Designing a nanobody against the quinol monooxygenase YgiN

The site on YgiN considered here mixes helices and strands, with nonpolar side chains lying close to charged ones. A binder has to fit that uneven surface while making up for any hydrogen bonds to water that it displaces. All structures and binding effects below were inferred by computation rather than observed.

Target sequence: MSRYGMNVKFTAQPGQREALADILLEAAELARPDRDCELYIVHVSDTEPDTIWVNEVWSSKDAHDAALALEETRASIQRAMPLIAGVEAISLLPLGGKGL

Starting nanobody: QVQLVESGGGLVQAGGSLRLSCAASGRIDSNYPMGWFRQAQGKEREFVATIIQIFGLTYYTNSVKGRFTISRDDATNTVYLQMNSLKPEDTAIYYCAARPGIIVDLLKKAEGYNYWGQGTQVTVSS

This is the structural model for those sequences.
């Protein structure tokens, strides 16, 4: 029923932000045909050189969880893990907005 | 504040099974890393298993691989540790732990976790 949102802050390993961003952008392209993934935007911080922010909106939490189970998603995560120093995530309930 | 409450410990014969539960309350996001540590008498607290829900990944210490399974039910904010083929060396107090965020290099280390339960005793008799 409810849309599911996430704001995810990735801290890349030193010198690895660009490589990590590339993997996240590939994930965004793989998600493009998935109608349940309503928004997937990858940002780099303009002040923190190791920081990436990802904003996600999904049609439901179940849809998000199902995407995590896909073999292609799991493969992308395995490639990304060595490049990641930290992750902070906040789950959200989207009300709507421009772009949705 | 996050509170963690373990249950499911007890006395079991070697070869038996137990399922530990850790109910999380307060303002806990399902993306928090949650895990299990254990402390045998006279030893330091050691890593057992952790689950990273945001990535759908699990990690285990070598001595429990193939015997223990960690899982999480987001609907109830509960993490489980299914312990099969128990051995006397698994005897310990088992602690649930959580952290608001992931520090990858500390996932298998006690100092990487901010919230801890009170522990539940598991005793495996020969």
């Amino acid at each position: 029923m409810s849309r599911y949102g996430m704001n995810v802050k990735f801290t890349a390993q030193p010198g690895q932000r660009e490589a990590l961003a590339d993997i996240l952008l590939e994930a965004a392209e793989l998600a493009r045909p998935d109608r349940d993934c309503e928004l997937y935007i990858v940002h780099v911080s303009d002040t923190e050189p190791d920081t990436i922010w990802v904003n996600e909106v999904w049609s439901s939490k179940d849809a998000h969880d199902a995407a995590l189970a896909l073999e292609e998603t799991r493969a992308s995560i395995q490639r990304a893990m060595p490049l990641i120093a930290g992750v902070e995530a906040i789950s959200l309930l989207p009300l709507g907005g421009k772009g949705l | 504040q996050v509170q963690l409450v373990e249950s499911g410990g007890g006395l079991v014969q070697a070869g038996g099974s137990l399922r530990l539960s850790c109910a999380a309350s307060g303002r806990i996001d399902s993306n928090y890393p949650m895990g299990w540590f254990r402390q045998a008498q006279g030893k330091e607290r050691e890593f057992v298993a952790t689950i990273i829900q945001i990535f759908g990944l699990t990690y285990y210490t070598n001595s429990v691989k193939g015997r223990f399974t960690i899982s999480r039910d987001d609907a109830t904010n509960t993490v489980y540790l299914q312990m099969n083929s128990l051995k006397p060396e698994d005897t310990a107090i088992y602690y649930c732990a959580a952290r608001p965020g992931i520090i990858v290099d500390l996932l298998k280390k006690a100092e990487g976790y901010n919230y801890w339960g009170q522990g539940t005793q598991v005793t495996v008799s020969s």

Numbering is sequential along each chain and follows no antibody scheme.

Round 1 made G101W and I102M in CDR3. The binder's Gly101 grazed target Val87 and Glu88, while its Ile102 packed against Val87 and shared a backbone hydrogen bond with it. Predicted affinity stayed about level, so the starting design remained the current lead. The tryptophan lay against Glu88, and the methionine reached target Met81 while keeping the backbone bond, which needs no particular side chain.

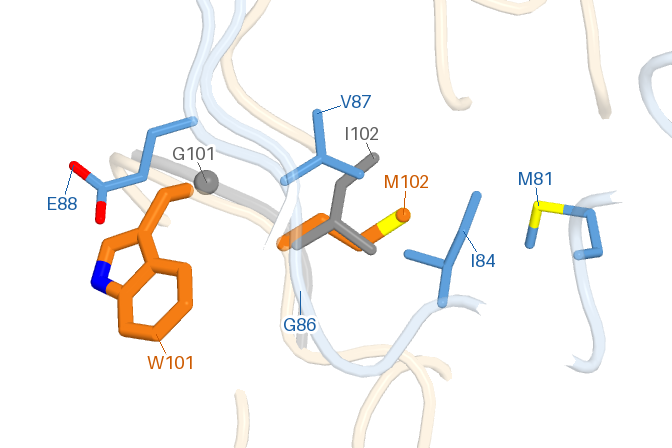
G101W and I102M near target Met81, Val87 and Glu88, with old side chains gray, new ones orange and target residues blue. Each close-up shows one of several predicted models, with close polar atoms joined by dashes; the discussion ignores those that don't recur across predictions.

Round 2 tried L57K in CDR2, where the leucine rested on the target's helical Ile77 and Met81. The mutation was predicted to hurt binding badly. No reliable pose emerged, possibly because a charged group is costly to bury against nonpolar side chains.

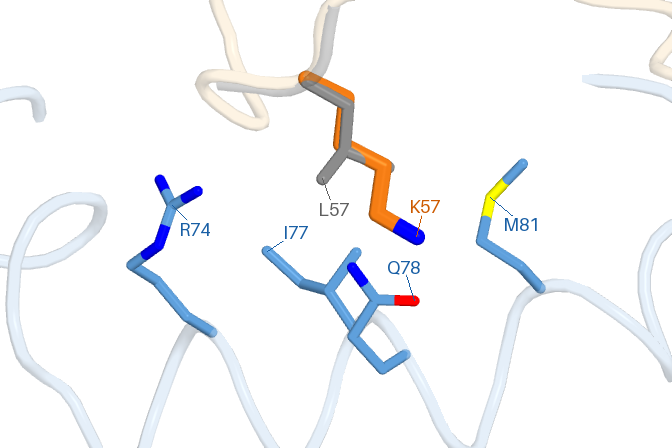
L57K laid onto the earlier pose, beside target Arg74, Ile77 and Met81.

Round 3 made N114D at a CDR3 position with no steady target contact. It was predicted to favor binding, and this variant became the current lead. The aspartate made no steady contact either, so the contacts do not explain the gain.

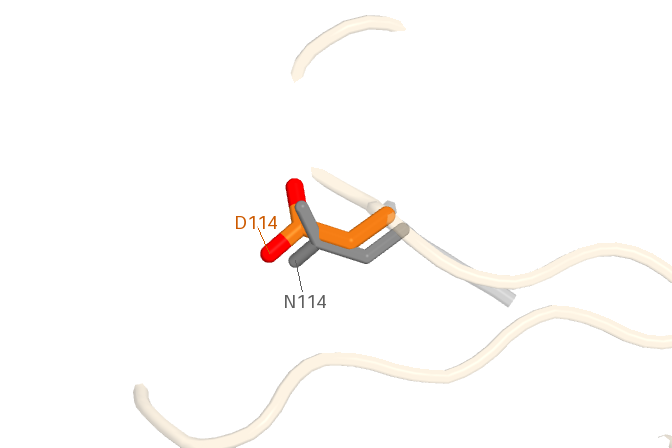
N114D, with no target residue close enough to draw.

Round 4 combined L57Y, P100I, I102R and V104Y. Binder Leu57 and Ile102 had the contacts already described, and Pro100 had no lasting ones. Binder Val104 sat against target Met81, Ile84 and Ala85, bonding backbone to backbone with Ala85. Predicted affinity sank far below the current lead's, with no dependable pose. Enlarging three contact residues may have crowded the interface.

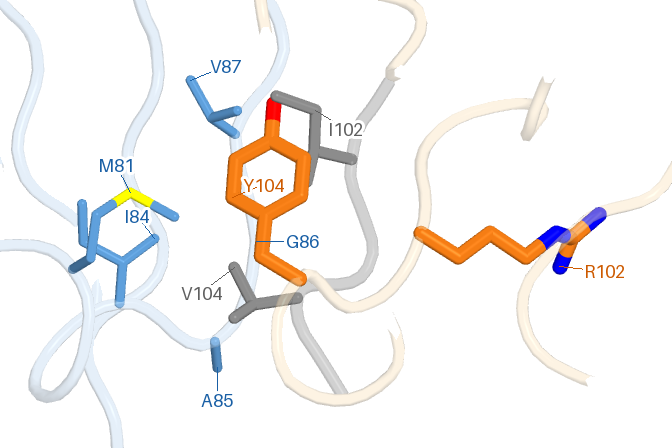
V104Y and I102R near target Met81, Ile84, Ala85 and Val87.

Round 5 brought I54V, G56D, L57V and D105E. Initially, binder Ile54 touched target Met6 and Val8, binder Gly56 hydrogen-bonded through its backbone to target Arg74, and binder Asp105 brushed target Gln13; the leucine covered the helix. In the model, the set hurt binding severely and left the pose uncertain. Shortening two nonpolar side chains may have loosened the packing.

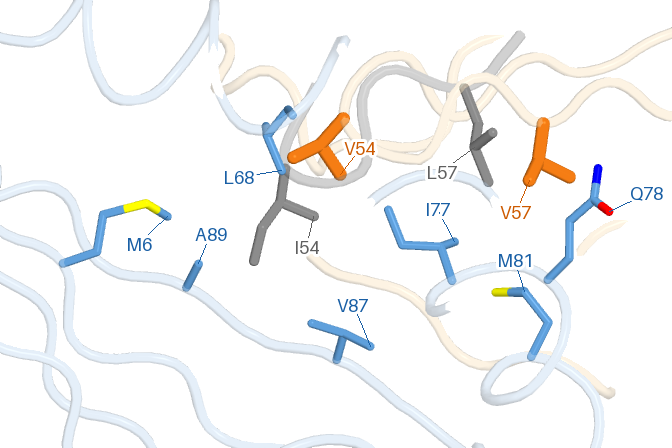
I54V and L57V near target Met6, Ile77 and Met81.

Round 6 altered three of those positions again with I54V, L57N and D105P, and added D29S in CDR1, where the aspartate hydrogen-bonded to target Ser91. Together they were predicted to disfavor binding strongly. No convincing complex formed, and lost packing could not be separated from lost hydrogen bonds as the cause.

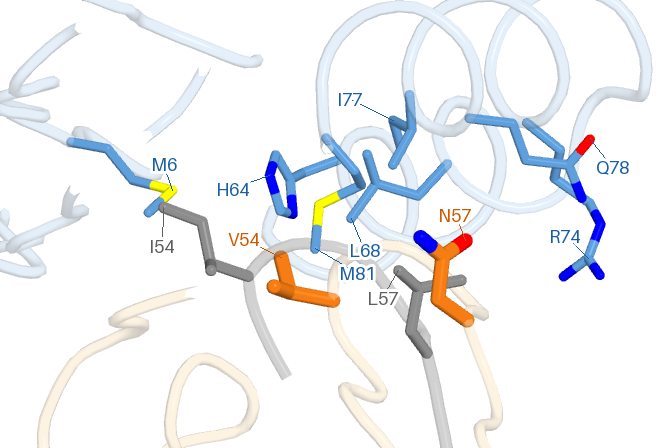
I54V and L57N near target Met6, Leu68, Ile77 and Met81.

Round 7 isolated I54V, removing one carbon from the side chain facing target Met6 and Val8. Computed affinity fell far below the current lead's. The valine lost both contacts and only skimmed target Leu68, suggesting that, in this background, the loop needed isoleucine's reach.

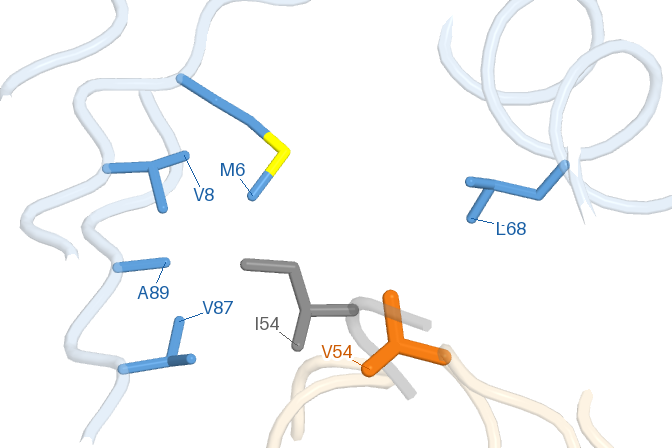
I54V among target Met6, Val8 and Leu68.

Round 8 paired F55I with L57T. Binder Phe55 nestled among target Phe10, Ile77, Met81 and Val87, sharing the two helical residues with binder Leu57. The pair was computed to hurt binding greatly, and no trustworthy pose was found. Two smaller, beta-branched residues probably could not fill the same space.

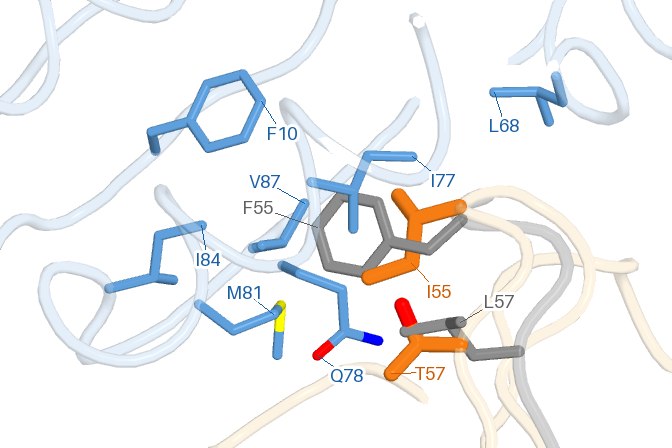
F55I and L57T near target Phe10, Ile77, Met81 and Val87.

Round 9 tested G56D alone, at the glycine whose backbone bonded to target Arg74. Its predicted influence was neutral, and it was not kept. The aspartate preserved that bond and added a salt bridge to Arg74, whose benefit may have been offset by the cost of stripping water from both charges.

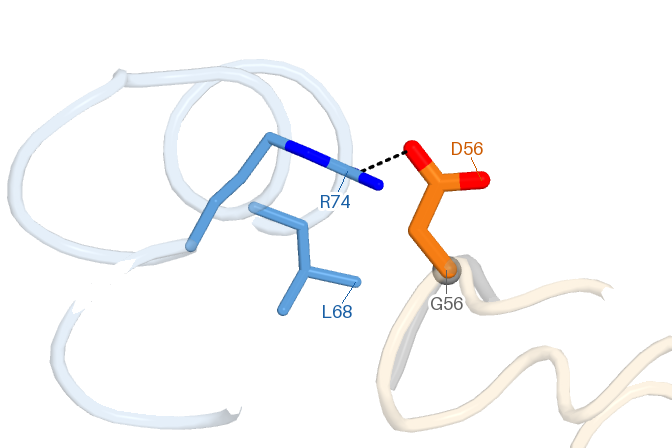
G56D beside target Leu68 and Arg74.

Round 10 made Q53M and V104Y. The glutamine lightly touched target Leu68, and the valine lay against target Met81, Ile84 and Ala85. Expected affinity dropped far below the current lead's. The methionine found no steady partner, while the tyrosine sat on target Met81 and Pro82. Both CDR3 backbone bonds disappeared, as did binder Asn31's packing with target Ala89 and binder Asp74's salt bridge to target Lys61. The bulky ring may have levered the loop off the strand, though it was not tested alone.

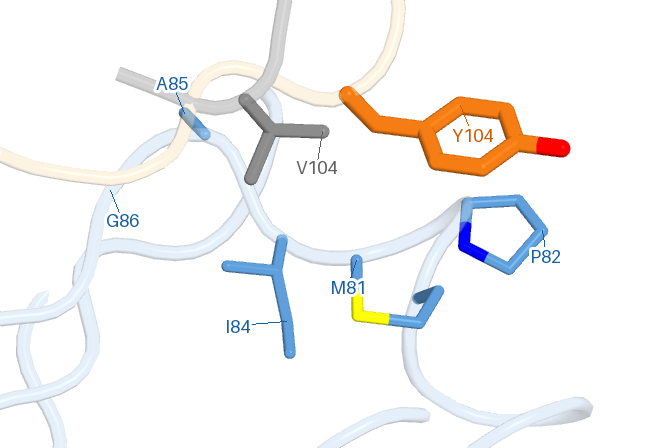
V104Y near target Met81, Pro82, Ile84 and Ala85.

Round 11 tried L57F, replacing the leucine on target Ile77 and Met81 with an aromatic residue. This hurt modelled binding badly and gave no reliable pose. Since both lysine and phenylalanine did poorly alone, the position probably depended on leucine's shape as well as its nonpolar character.

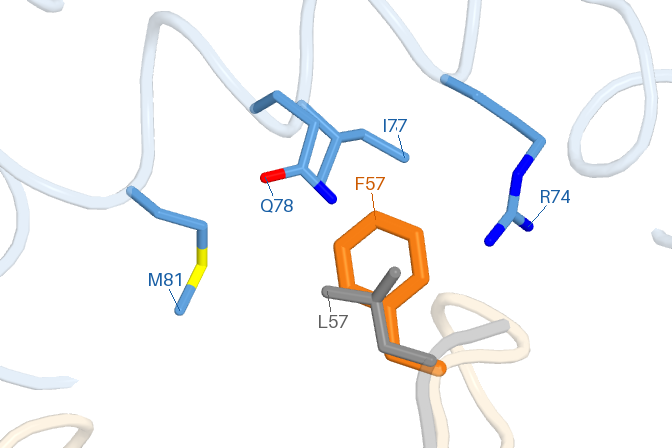
L57F laid onto the earlier pose, beside target Ile77, Gln78 and Met81.

Round 12 made F55N, at the ring surrounded by target Phe10, Ile77, Met81 and Val87. It was predicted to disfavor binding heavily, and the pose was unresolved. A small polar amide would probably leave that greasy space underfilled and find few hydrogen-bond partners.

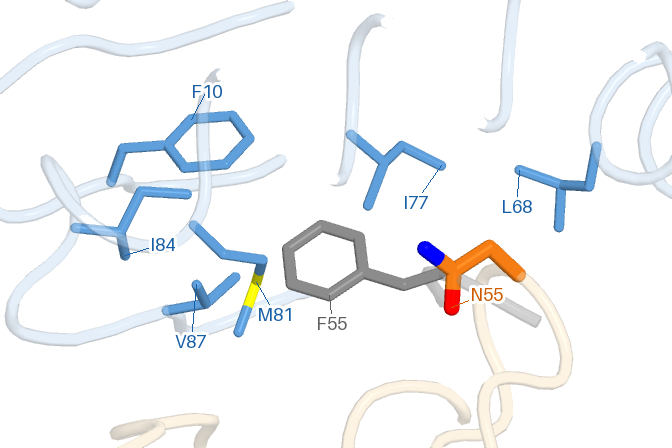
F55N laid onto the earlier pose, among target Phe10, Ile77, Met81 and Val87.

Round 13 tried S30Q in CDR1, where the serine made glancing contact with target Lys61 and Ser91. Predicted affinity stayed about level, and the current lead was unchanged. The glutamine hydrogen-bonded to target Tyr4 and Ser91 and leaned on Lys61, but those bonds may simply have replaced bonds to water.

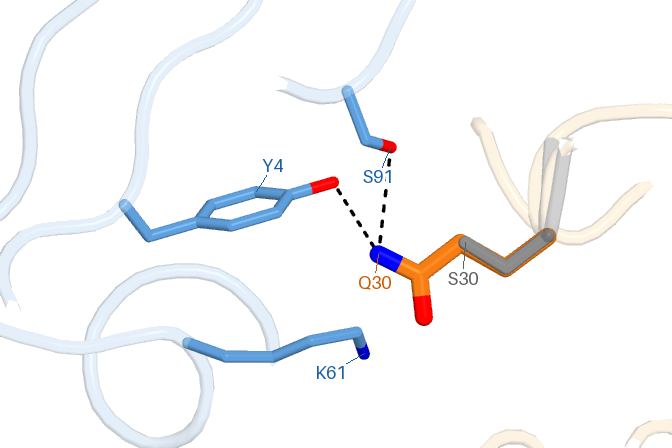
S30Q beside target Tyr4, Lys61 and Ser91.

Round 14 combined S30V, P33A, M34V and G56D. The serine and glycine had the contacts noted above, while binder Pro33 and Met34 had no steady ones. The set helped predicted binding, and all four mutations entered the current lead. Binder Val30 packed against target Met6, and binder Ile54 gained contact with target Val87. The aspartate kept the backbone bond to target Arg74, this time without a salt bridge. Better nonpolar packing is a plausible reason, but no single mutation can take the credit.

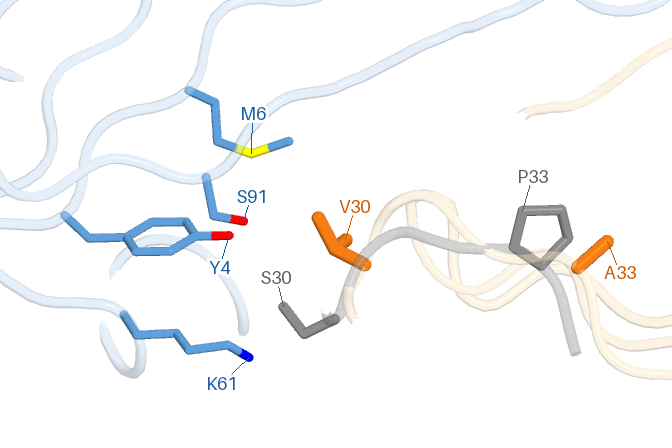
S30V and P33A, with target Tyr4, Met6, Lys61 and Ser91.

Round 15 paired Q53I with I54V. By then the glutamine had no steady contact, and the isoleucine touched target Met6, Val8, Val87 and Ala89. The pair was predicted to favor binding and was carried forward. Binder Ile53 made no lasting contact, Val54 retained target Met6 and Ala89, and binder Val30 gained target Ala89 and Ile90. Binder Asp74 also no longer sat close to the like-charged target Asp65. Given round 7, the new neighbor or the previous round's mutations may have reseated the loops so that valine sufficed.

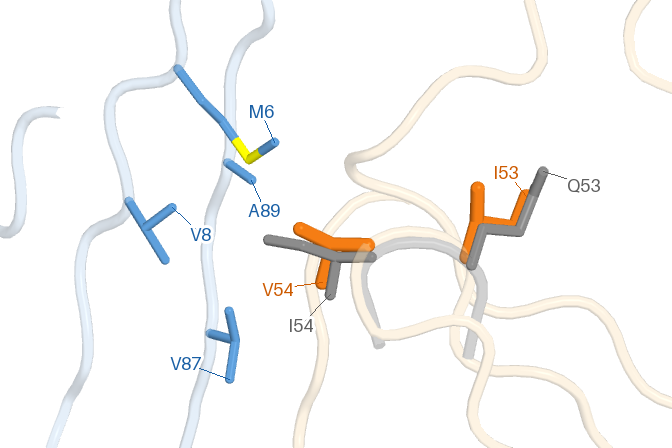
Q53I and I54V, with target Met6, Val8, Val87 and Ala89.

Round 16 made F55M, G101K, I102H and V104I. The phenylalanine filled its nonpolar cluster, the glycine grazed the strand, and the isoleucine and valine supplied backbone bonds to target Val87 and Ala85. Predicted affinity sank far below the current lead's. The lysine formed a salt bridge with target Glu88 and binder Ile104 kept the Ala85 bond, but the histidine lost the Val87 bond. The methionine gave up target Met81 and Val87 while gaining Leu68. These losses probably outweighed the new contacts.

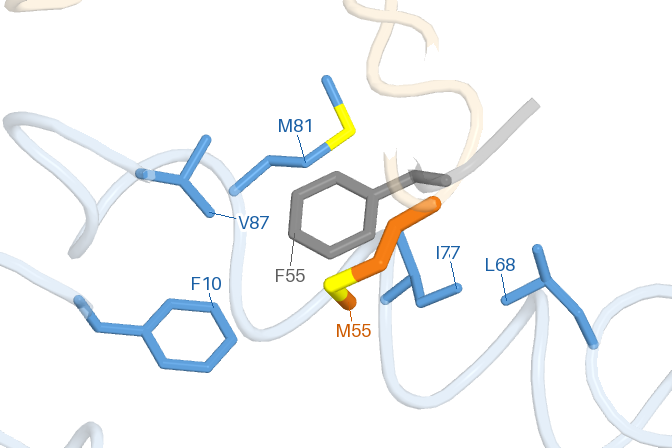
F55M among target Phe10, Leu68, Ile77, Met81 and Val87.

Round 17 tried N31H in CDR1, where the asparagine lay against target Glu88 and Ala89 and hydrogen-bonded to the Ala89 backbone. It hurt computed binding and was dropped. The histidine still touched Ala89 but lacked the bond, and binder Val54 lost its Ala89 contact. The ring probably could not reproduce the amide's geometry.

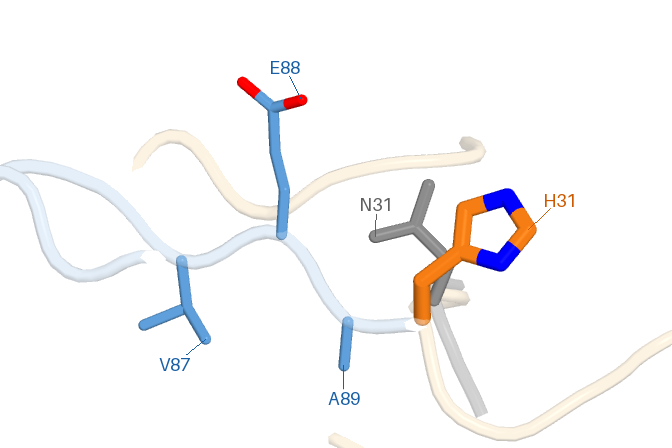
N31H beside target Val87, Glu88 and Ala89.

The best design overall came from round 15 and was predicted to bind far better than the start. It carried S30V, P33A, M34V, Q53I, I54V, G56D and N114D.

Final sequence: QVQLVESGGGLVQAGGSLRLSCAASGRIDVNYAVGWFRQAQGKEREFVATIIIVFDLTYYTNSVKGRFTISRDDATNTVYLQMNSLKPEDTAIYYCAARPGIIVDLLKKAEGYDYWGQGTQVTVSS

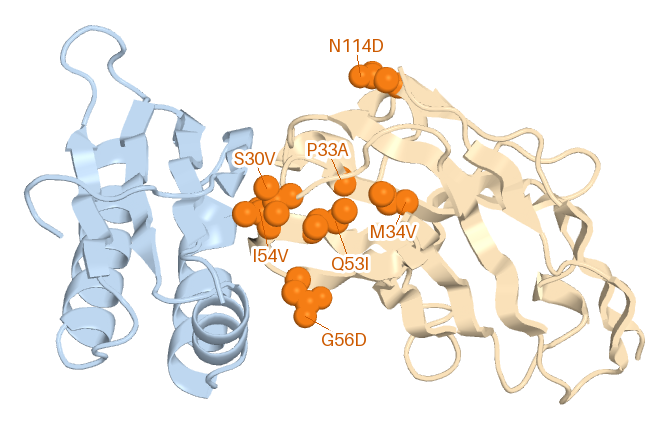
The final complex, with the target pale blue, the binder pale orange and side chains that differ from the start as orange spheres.

The predictions favored a closely fitted nonpolar core, with binder Phe55 among target Phe10, Ile77, Met81 and Val87, and binder Leu57 against Met81. Beside it, they favored the binder's aliphatic Ile102 and Val104, with their backbones bonded to target Val87 and Ala85, although methionine at 102 was tolerated alongside G101W. Farther along the strand, the binder's small Val30 and Val54 packed around target Ala89, and its Asn31 bonded to that residue's backbone. Valine at 54 was favored only in the later background, together with Q53I. The binder's framework Asp74 added a salt bridge to target Lys61.

The predictions argued against replacing binder Phe55 or Leu57, against histidine at 31, and against combinations that cost CDR3 its backbone bonds. Extra salt bridges and hydrogen bonds around the core brought no clear predicted gain by themselves.